# A nanobody against a helical face of a DUF2513 protein

The surface our binder covers is a mostly helical patch on a DUF2513 domain-containing protein from Negativicutes. It is largely hydrophobic, with valine, leucine, isoleucine and alanine alongside a lysine and a histidine.

Here is the target: MKRNLDLIRNMLLLIEANDKPSGMDSSAFTGLNPDSDIIDYHLYLLADSGYIDYLEVNTIGHFYPQIIVNWMTNAGCDYLDAVRSASIWETTKDKLSAVGGQASLDIVKAVAEHLALSVLGI

And here is the starting nanobody: QVQLQESGGGLVQAGGSLRLSCAASGSISDSFMTGWYRQAPGKQRELVAAIIVGDYIYYANSVKGRFTISRDNAANTVYLQMNSLKPEDTAVYYCNVDTVLRGGDFADYWGQGTQVTVSS

Modelled complex:
């Protein structure tokens, strides 16, 4: 399953918008994508990246472990802050298009931060 | 306006090595991406290797483990060390610098290219 950078960003925004994010599972994200396997995979990616604190639940019949969100970590907050602006985000994706799916989230963050500084004229 | 000049191309036998250089006429330290593209006859130009802001490095799958990109910021020069060359690496190699100017305008600079020919 291919990593969806837009979905990752939108999931973090949804977690941030929830005043009490503890207990969010795949059902909390159906508005972003109705396929629970896609959501579970991306929750796993957020957990693996250290962007959320979480509880892992292993259930029979799922391709991916179920991840239940506790809260966004400092690393998750820092990533979201870098990619939050819609204009920066769209430009970041455009400039990384030649790298394709091989751009790590660290690269995405670094490019977004660089573009933000360049816009400010620093 | 930054000008880019590639050098180091030529004819080499398969299994050989070449080192490409790209000299910039001005500072490239603020680029978000600096790297090498190549274009073989009848094919689209492809990104081969790049240094991305934060010193992250990208390699195309076809060159991983064989090519190494590096940069000397004091000399405004980017290098591509190409080892274990294959006939499939035959192409014109282009240096590229992609940067964002103050105020958010983009500047995308290209060299003229240097031919690399790998004989079997």
């Amino acid at each position: 399953m291919k990593r969806n950078l837009d979905l990752i960003r939108n999931m973090l925004l949804l977690i941030e918008a929830n005043d009490k994010p503890s207990g969010m599972d795949s059902s909390a994200f159906t508005g972003l994508n109705p396929d629970s396997d896609i959501i579970d995979y991306h929750l796993y990616l957020l957990a693996d990246s250290g962007y959320i604190d979480y509880l892992e639940v292993n259930t029979i019949g799922h391709f991916y472990p179920q991840i239940i969100v506790n809260w966004m970590t400092n690393a998750g907050c820092d990533y979201l802050d870098a990619v939050r602006s819609a204009s920066i985000w769209e430009t970041t994706k455009d400039k990384l298009s030649a790298v394709g799916g091989q751009a790590s989230l660290d690269i995405v963050k670094a490019v977004a931060e660089h573009l933000a500084l360049s816009v400010l004229g620093i | 306006q930054v000008q880019l000049q590639e050098s180091g191309g030529g004819l080499v036998q398969a299994g050989g090595s070449l080192r490409l250089s790209c000299a910039a006429s001005g500072s490239i330290s603020d680029s978000f991406m600096t790297g090498w593209y190549r274009q073989a006859p009848g094919k689209q130009r492809e990104l081969v290797a790049a240094i991305i802001v934060g010193d992250y490095i990208y390699y195309a799958n076809s060159v991983k483990g064989r090519f190494t990109i590096s940069r000397d910021n004091a000399a405004n020069t980017v290098y591509l060390q190409m080892n274990s060359l294959k006939p499939e690496d035959t192409a014109v190699y282009y240096c590229n610098v992609d940067t964002v100017l103050r105020g958010g305008d983009f500047a995308d600079y290209w060299g003229q290219g240097t031919q690399v020919t790998v004989s079997s």

None of these binders has been made or tested, so every structure and binding effect is a prediction. Numbering is sequential along each chain and follows no antibody scheme.

## The three binding loops

We begin with the starting nanobody as the current lead. The first trial pairs Y58F in CDR2 with D98L in CDR3. Tyr58 rests on target Val99, and Asp98 forms a salt bridge with target Lys95. The binder bearing both is predicted to stick worse than the current lead. It has no reliable pose, though leaving the lysine without its countercharge is a plausible cost.

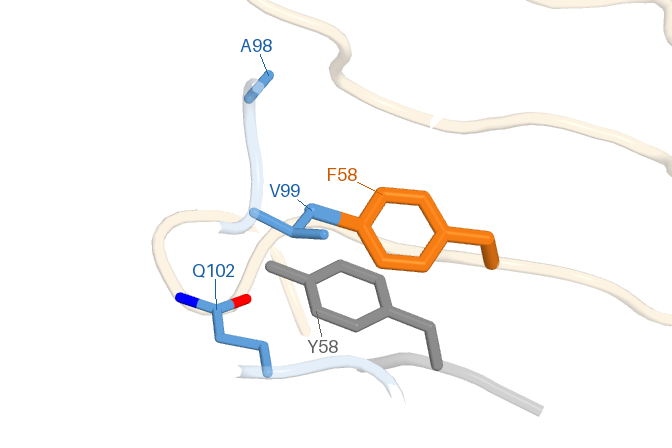
Y58F near target Ala98, Val99 and Gln102, with the old side chain gray, the new one orange and target residues blue. Each close-up shows one of several predicted models, with close polar atoms joined by dashes; the text follows the consensus of the predictions, so the two can differ.

Next come F32Y and G104N. Phe32, in CDR1, lies against target Lys95 and His114, while Gly104, in CDR3, grazes target Ser118 and Val119. This binder is expected to bind more weakly than the current lead. Its placement is uncertain; both mutations add polar groups near a greasy surface, and either could be responsible.

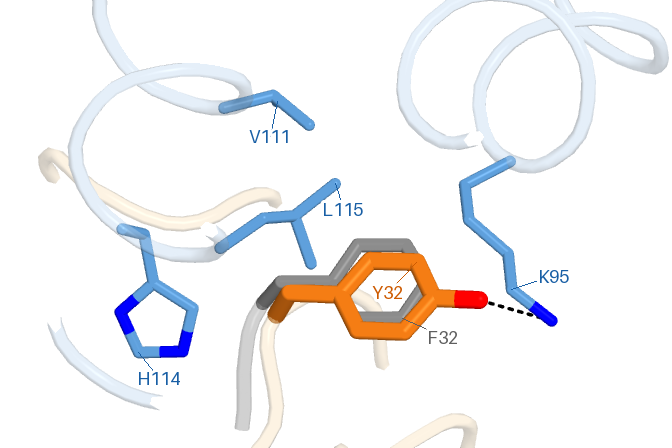
F32Y with target Lys95, Val111, His114 and Leu115.

Y58M replaces the ring on target Val99 with a flexible chain. The mutation compromises predicted affinity. We have no trustworthy new contacts, but a flat, rigid side chain may suit this spot better.

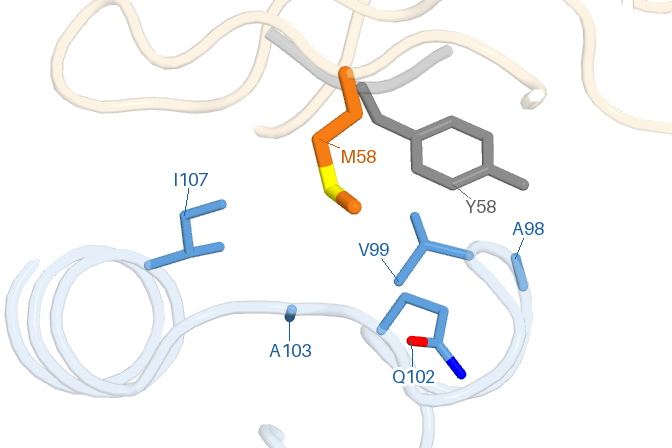
Y58M near target Val99, Gln102 and Ile107.

Now take I52L with F106L. Ile52, in CDR2, touches target Ile107, and Phe106, in CDR3, covers target Thr91 and Lys95. The variant is modelled to hold on less well than the current lead. No clear pose emerges. Both positions stay hydrophobic, so shape or size may matter at one or both.

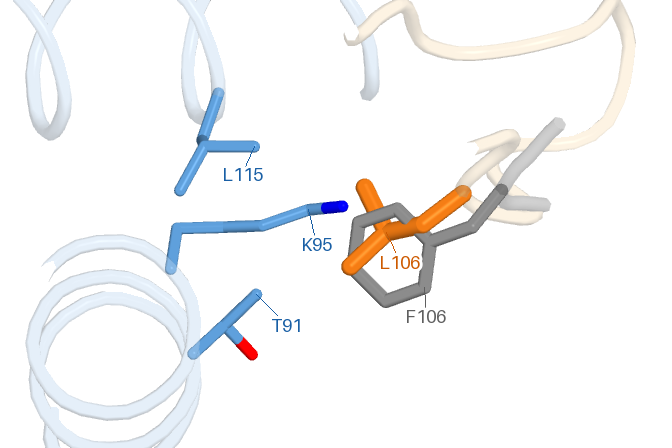
F106L beside target Thr91, Lys95 and Leu115.

In CDR1 we try D30S, where Asp30 makes a backbone hydrogen bond to target His114. Computed binding is weaker than for the current lead. Serine could keep such a bond, and without a dependable structure the loss goes unexplained.

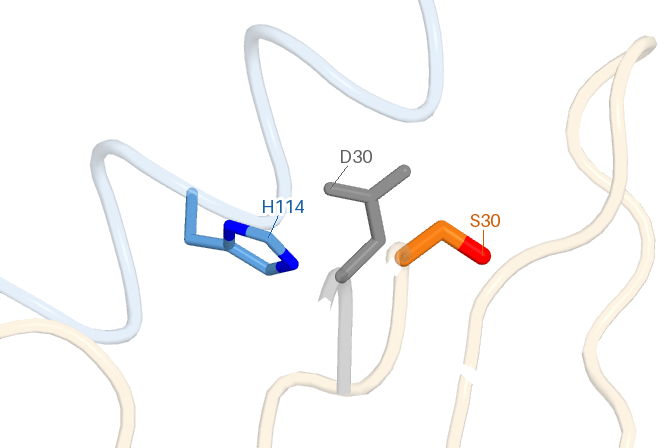
D30S beside target His114.

G103N and F106G both fall in CDR3. Gly103 only brushes target Ser118 and Val119, while Phe106 leans on target Thr91 and Lys95. Together the mutations lower predicted affinity. The binding geometry is unresolved; removing the ring probably costs packing, though replacing the glycine could also strain the loop.

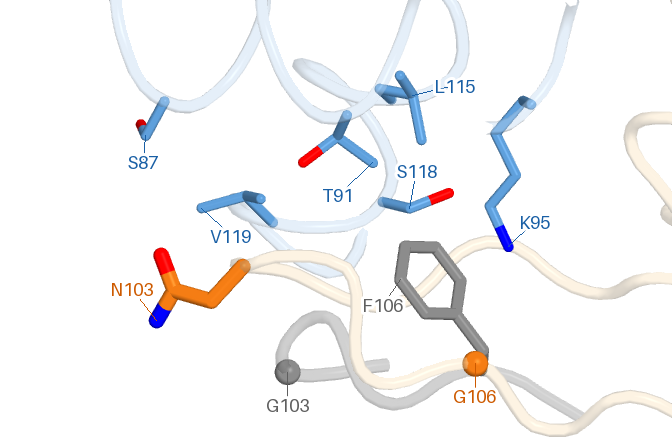
F106G and G103N with target Thr91, Lys95, Ser118 and Val119.

## The patch between target Lys95 and His114

Still working from the starting sequence, we make F32L, changing the ring that meets target Lys95 and His114. The binder bearing it is predicted to stick far better, and becomes the current lead. Leu32 keeps both partners and adds target Val111 and Leu115. Elsewhere, binder Lys64 gains a hydrogen bond to target Gln102. A smaller, branched side chain probably settles among these helical residues more easily than a ring does.

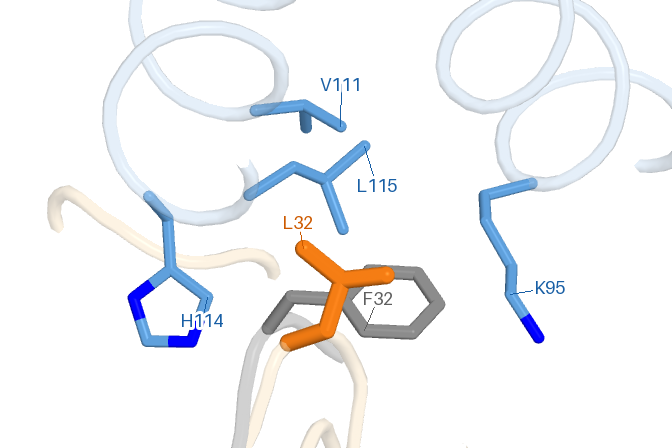
F32L among target Lys95, Val111, His114 and Leu115.

## CDR2 and target Val99

On that background we evaluate I57L with Y58F. Ile57 has no lasting contact with the target, and Tyr58 now touches target Val99 and Gln102. This binder is expected to bind more strongly than the current lead, so both mutations carry forward. Phe58 has the same partners, and Leu57 still has no steady one, so the contacts don't explain the gain. Shedding the hydroxyl may ease burial, or Leu57 may help indirectly. Y58F also appeared in the first trial, which shows how little a double mutation tells us about either member.

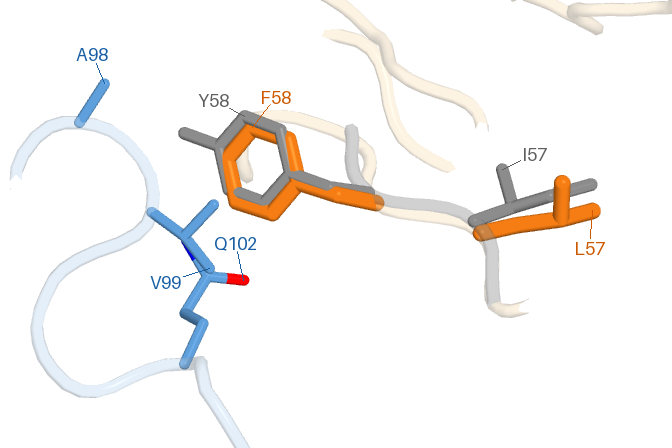
Y58F and I57L with target Ala98, Val99 and Gln102.

F58M then exchanges that ring, lying on target Val99 and Gln102, for methionine. The mutation reduces predicted affinity. Met58 keeps target Val99 and trades Gln102 for Ile107. In the binder's framework, Leu47 shifts from target Ala98 to Val99, and binder Tyr37 takes up Ala98. As with the earlier methionine, a flexible chain seems a poor substitute for the ring.

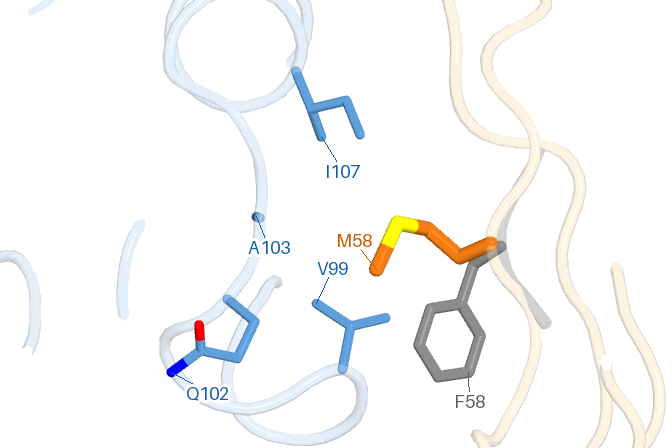
F58M near target Val99, Gln102 and Ile107.

## CDR3 and CDR1 along the helices

We return to binder Gly104, which skims target Ser118 and Val119, with G104L. This variant is modelled to stick better, and takes over as the current lead. Leu104 reaches target Ser87, Thr91, Leu115 and Val119, and binder Val100 picks up target His114. Leucine likely buries surface that glycine leaves open, a job less suited to the polar asparagine we saw paired with F32Y.

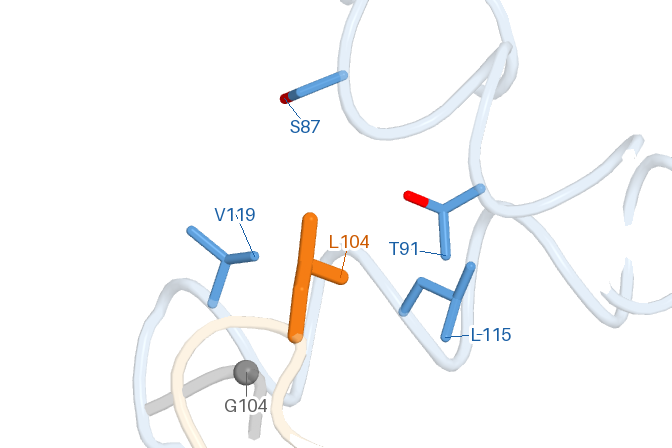
G104L with target Ser87, Thr91, Leu115 and Val119.

Next is M33N in CDR1, where Met33 makes only glancing contact with target Lys95 and Leu96. This binder is predicted to bind far more weakly than the current lead. It cannot be placed reliably, and such faint contacts hardly explain the drop. Methionine may support the nanobody's own core, where a polar side chain could unsettle the loop.

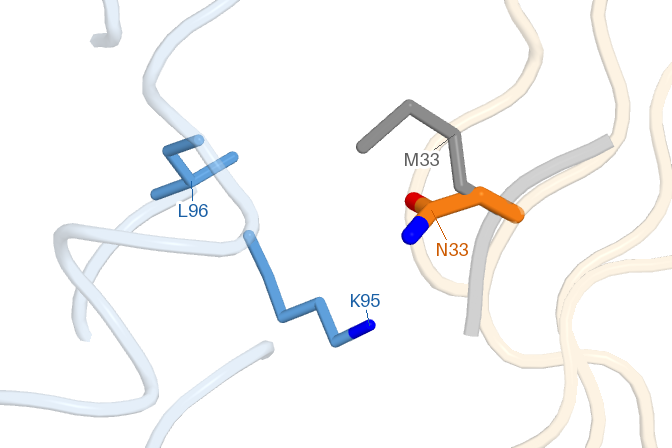
M33N, laid onto the earlier design's pose, near target Lys95 and Leu96.

Next door, L32P changes the leucine that now sits against target Lys95, Val111 and His114. The mutation severely compromises computed affinity. Pro32 retains only His114. Binder Val100 also loses target His114 and Leu115, although binder Tyr37 gains target Ala98. Proline probably lacks leucine's reach, and its constrained backbone may distort the loop.

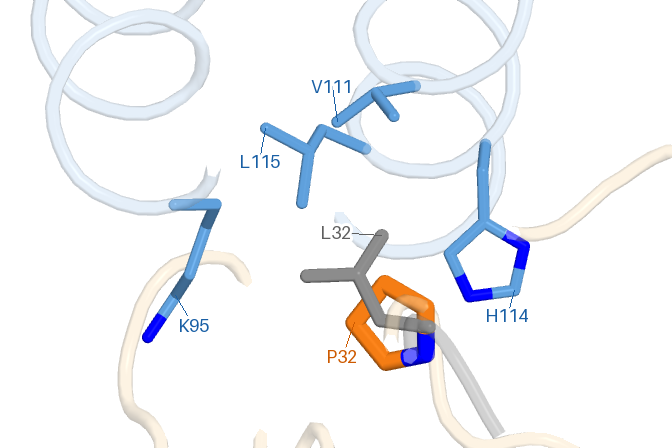
L32P with target Lys95, Val111, His114 and Leu115.

What about V100Y? Val100, in CDR3, nestles against target His114, Leu115 and Ser118. The binder bearing tyrosine is expected to stick far worse than the current lead. Tyr100 touches target Ser118 and hydrogen-bonds to its backbone, but gives up the other two partners. Binder Val53 loses target Ala110, while binder Tyr37 meets target Ala98. The ring is probably too bulky, and the new hydrogen bond apparently cannot repay the lost packing.

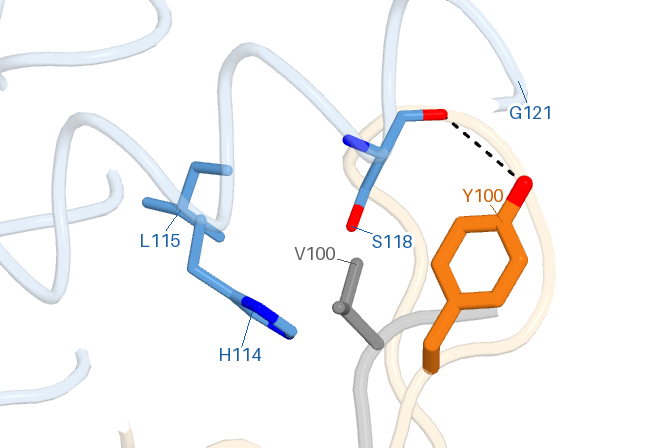
V100Y near target His114, Leu115 and Ser118.

## CDR2 around target Ile107

Here we combine Y56P and F58Y. Tyr56 spans target Asp106, Ile107 and Ala110, and Phe58 rests on target Val99. Predicted binding is far weaker than for the current lead. Pro56 keeps only Ile107, Tyr58 touches target Val99 and Gln102, and binder Val53 loses target Ala110. Losing the broad ring at position 56 is a plausible cause, but we cannot separate it from the restored hydroxyl at 58.

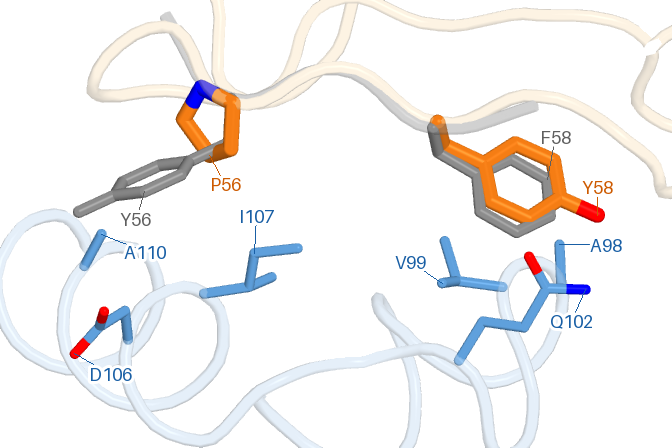
F58Y and Y56P with target Val99, Gln102, Asp106, Ile107 and Ala110.

F58L puts a branched side chain in place of the ring on target Val99. The mutation lowers modelled affinity. Leu58 touches target Val99 and Ile107, but binder Ile52 loses Ile107, and binder Leu47 slides from target Ala98 to Val99. Like methionine, leucine seems to rearrange its neighbors without replacing what the ring supplies.

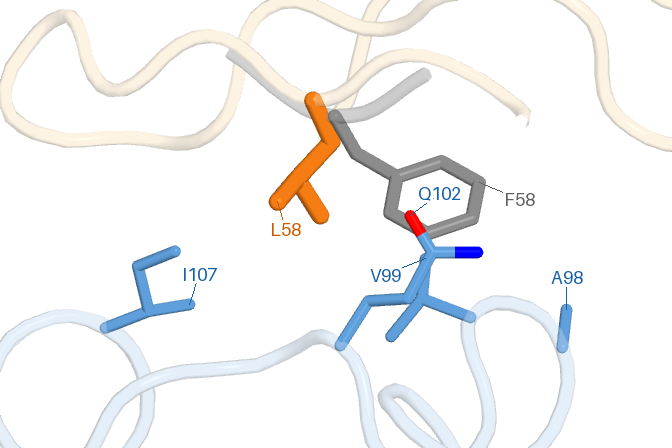
F58L near target Ala98, Val99 and Ile107.

## The whole interface

The best design overall carries F32L, I57L, Y58F and G104L. It is predicted to bind far better than the start, with moderate confidence in the modelled interface.

Its sequence is: QVQLQESGGGLVQAGGSLRLSCAASGSISDSLMTGWYRQAPGKQRELVAAIIVGDYLFYANSVKGRFTISRDNAANTVYLQMNSLKPEDTAVYYCNVDTVLRGLDFADYWGQGTQVTVSS

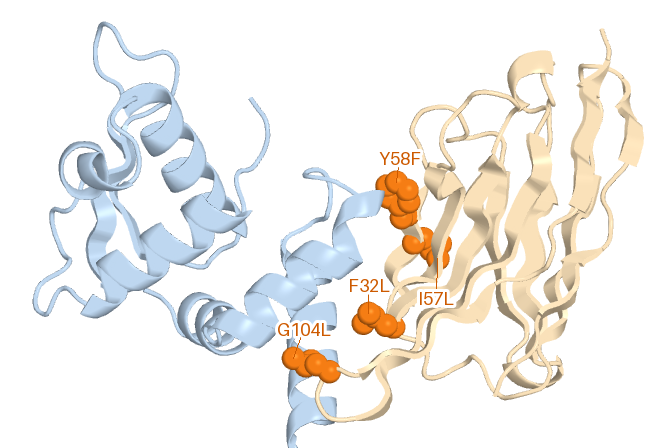
The final complex, with the target pale blue, the binder pale orange and the side chains that differ from the start as orange spheres.

So what does this target want? The predictions favor hydrophobic side chains sized to fit its helices. On the binder, that means leucine at 32, against target Lys95, Val111 and His114; leucine at 104, reaching target Thr91, Leu115 and Val119; a compact valine at 100; and an aromatic ring at 58, probably phenylalanine, over target Val99.

The favored design also keeps binder Leu47 on target Ala98, and binder Ile52, Val53 and Tyr56 along the target helix from Asp106 to His114. Binder Phe106 covers target Thr91, Lys95 and Leu115, while binder Asp98 pairs with that lysine's charge. None of these is changed alone, so their individual worth is less certain.

The predictions argue against proline at binder position 32, bulk at 100, methionine or leucine at 58, and casual changes to Asp30 or Met33, however little they seem to touch. Above all, they favor new contacts that leave the existing packing in place.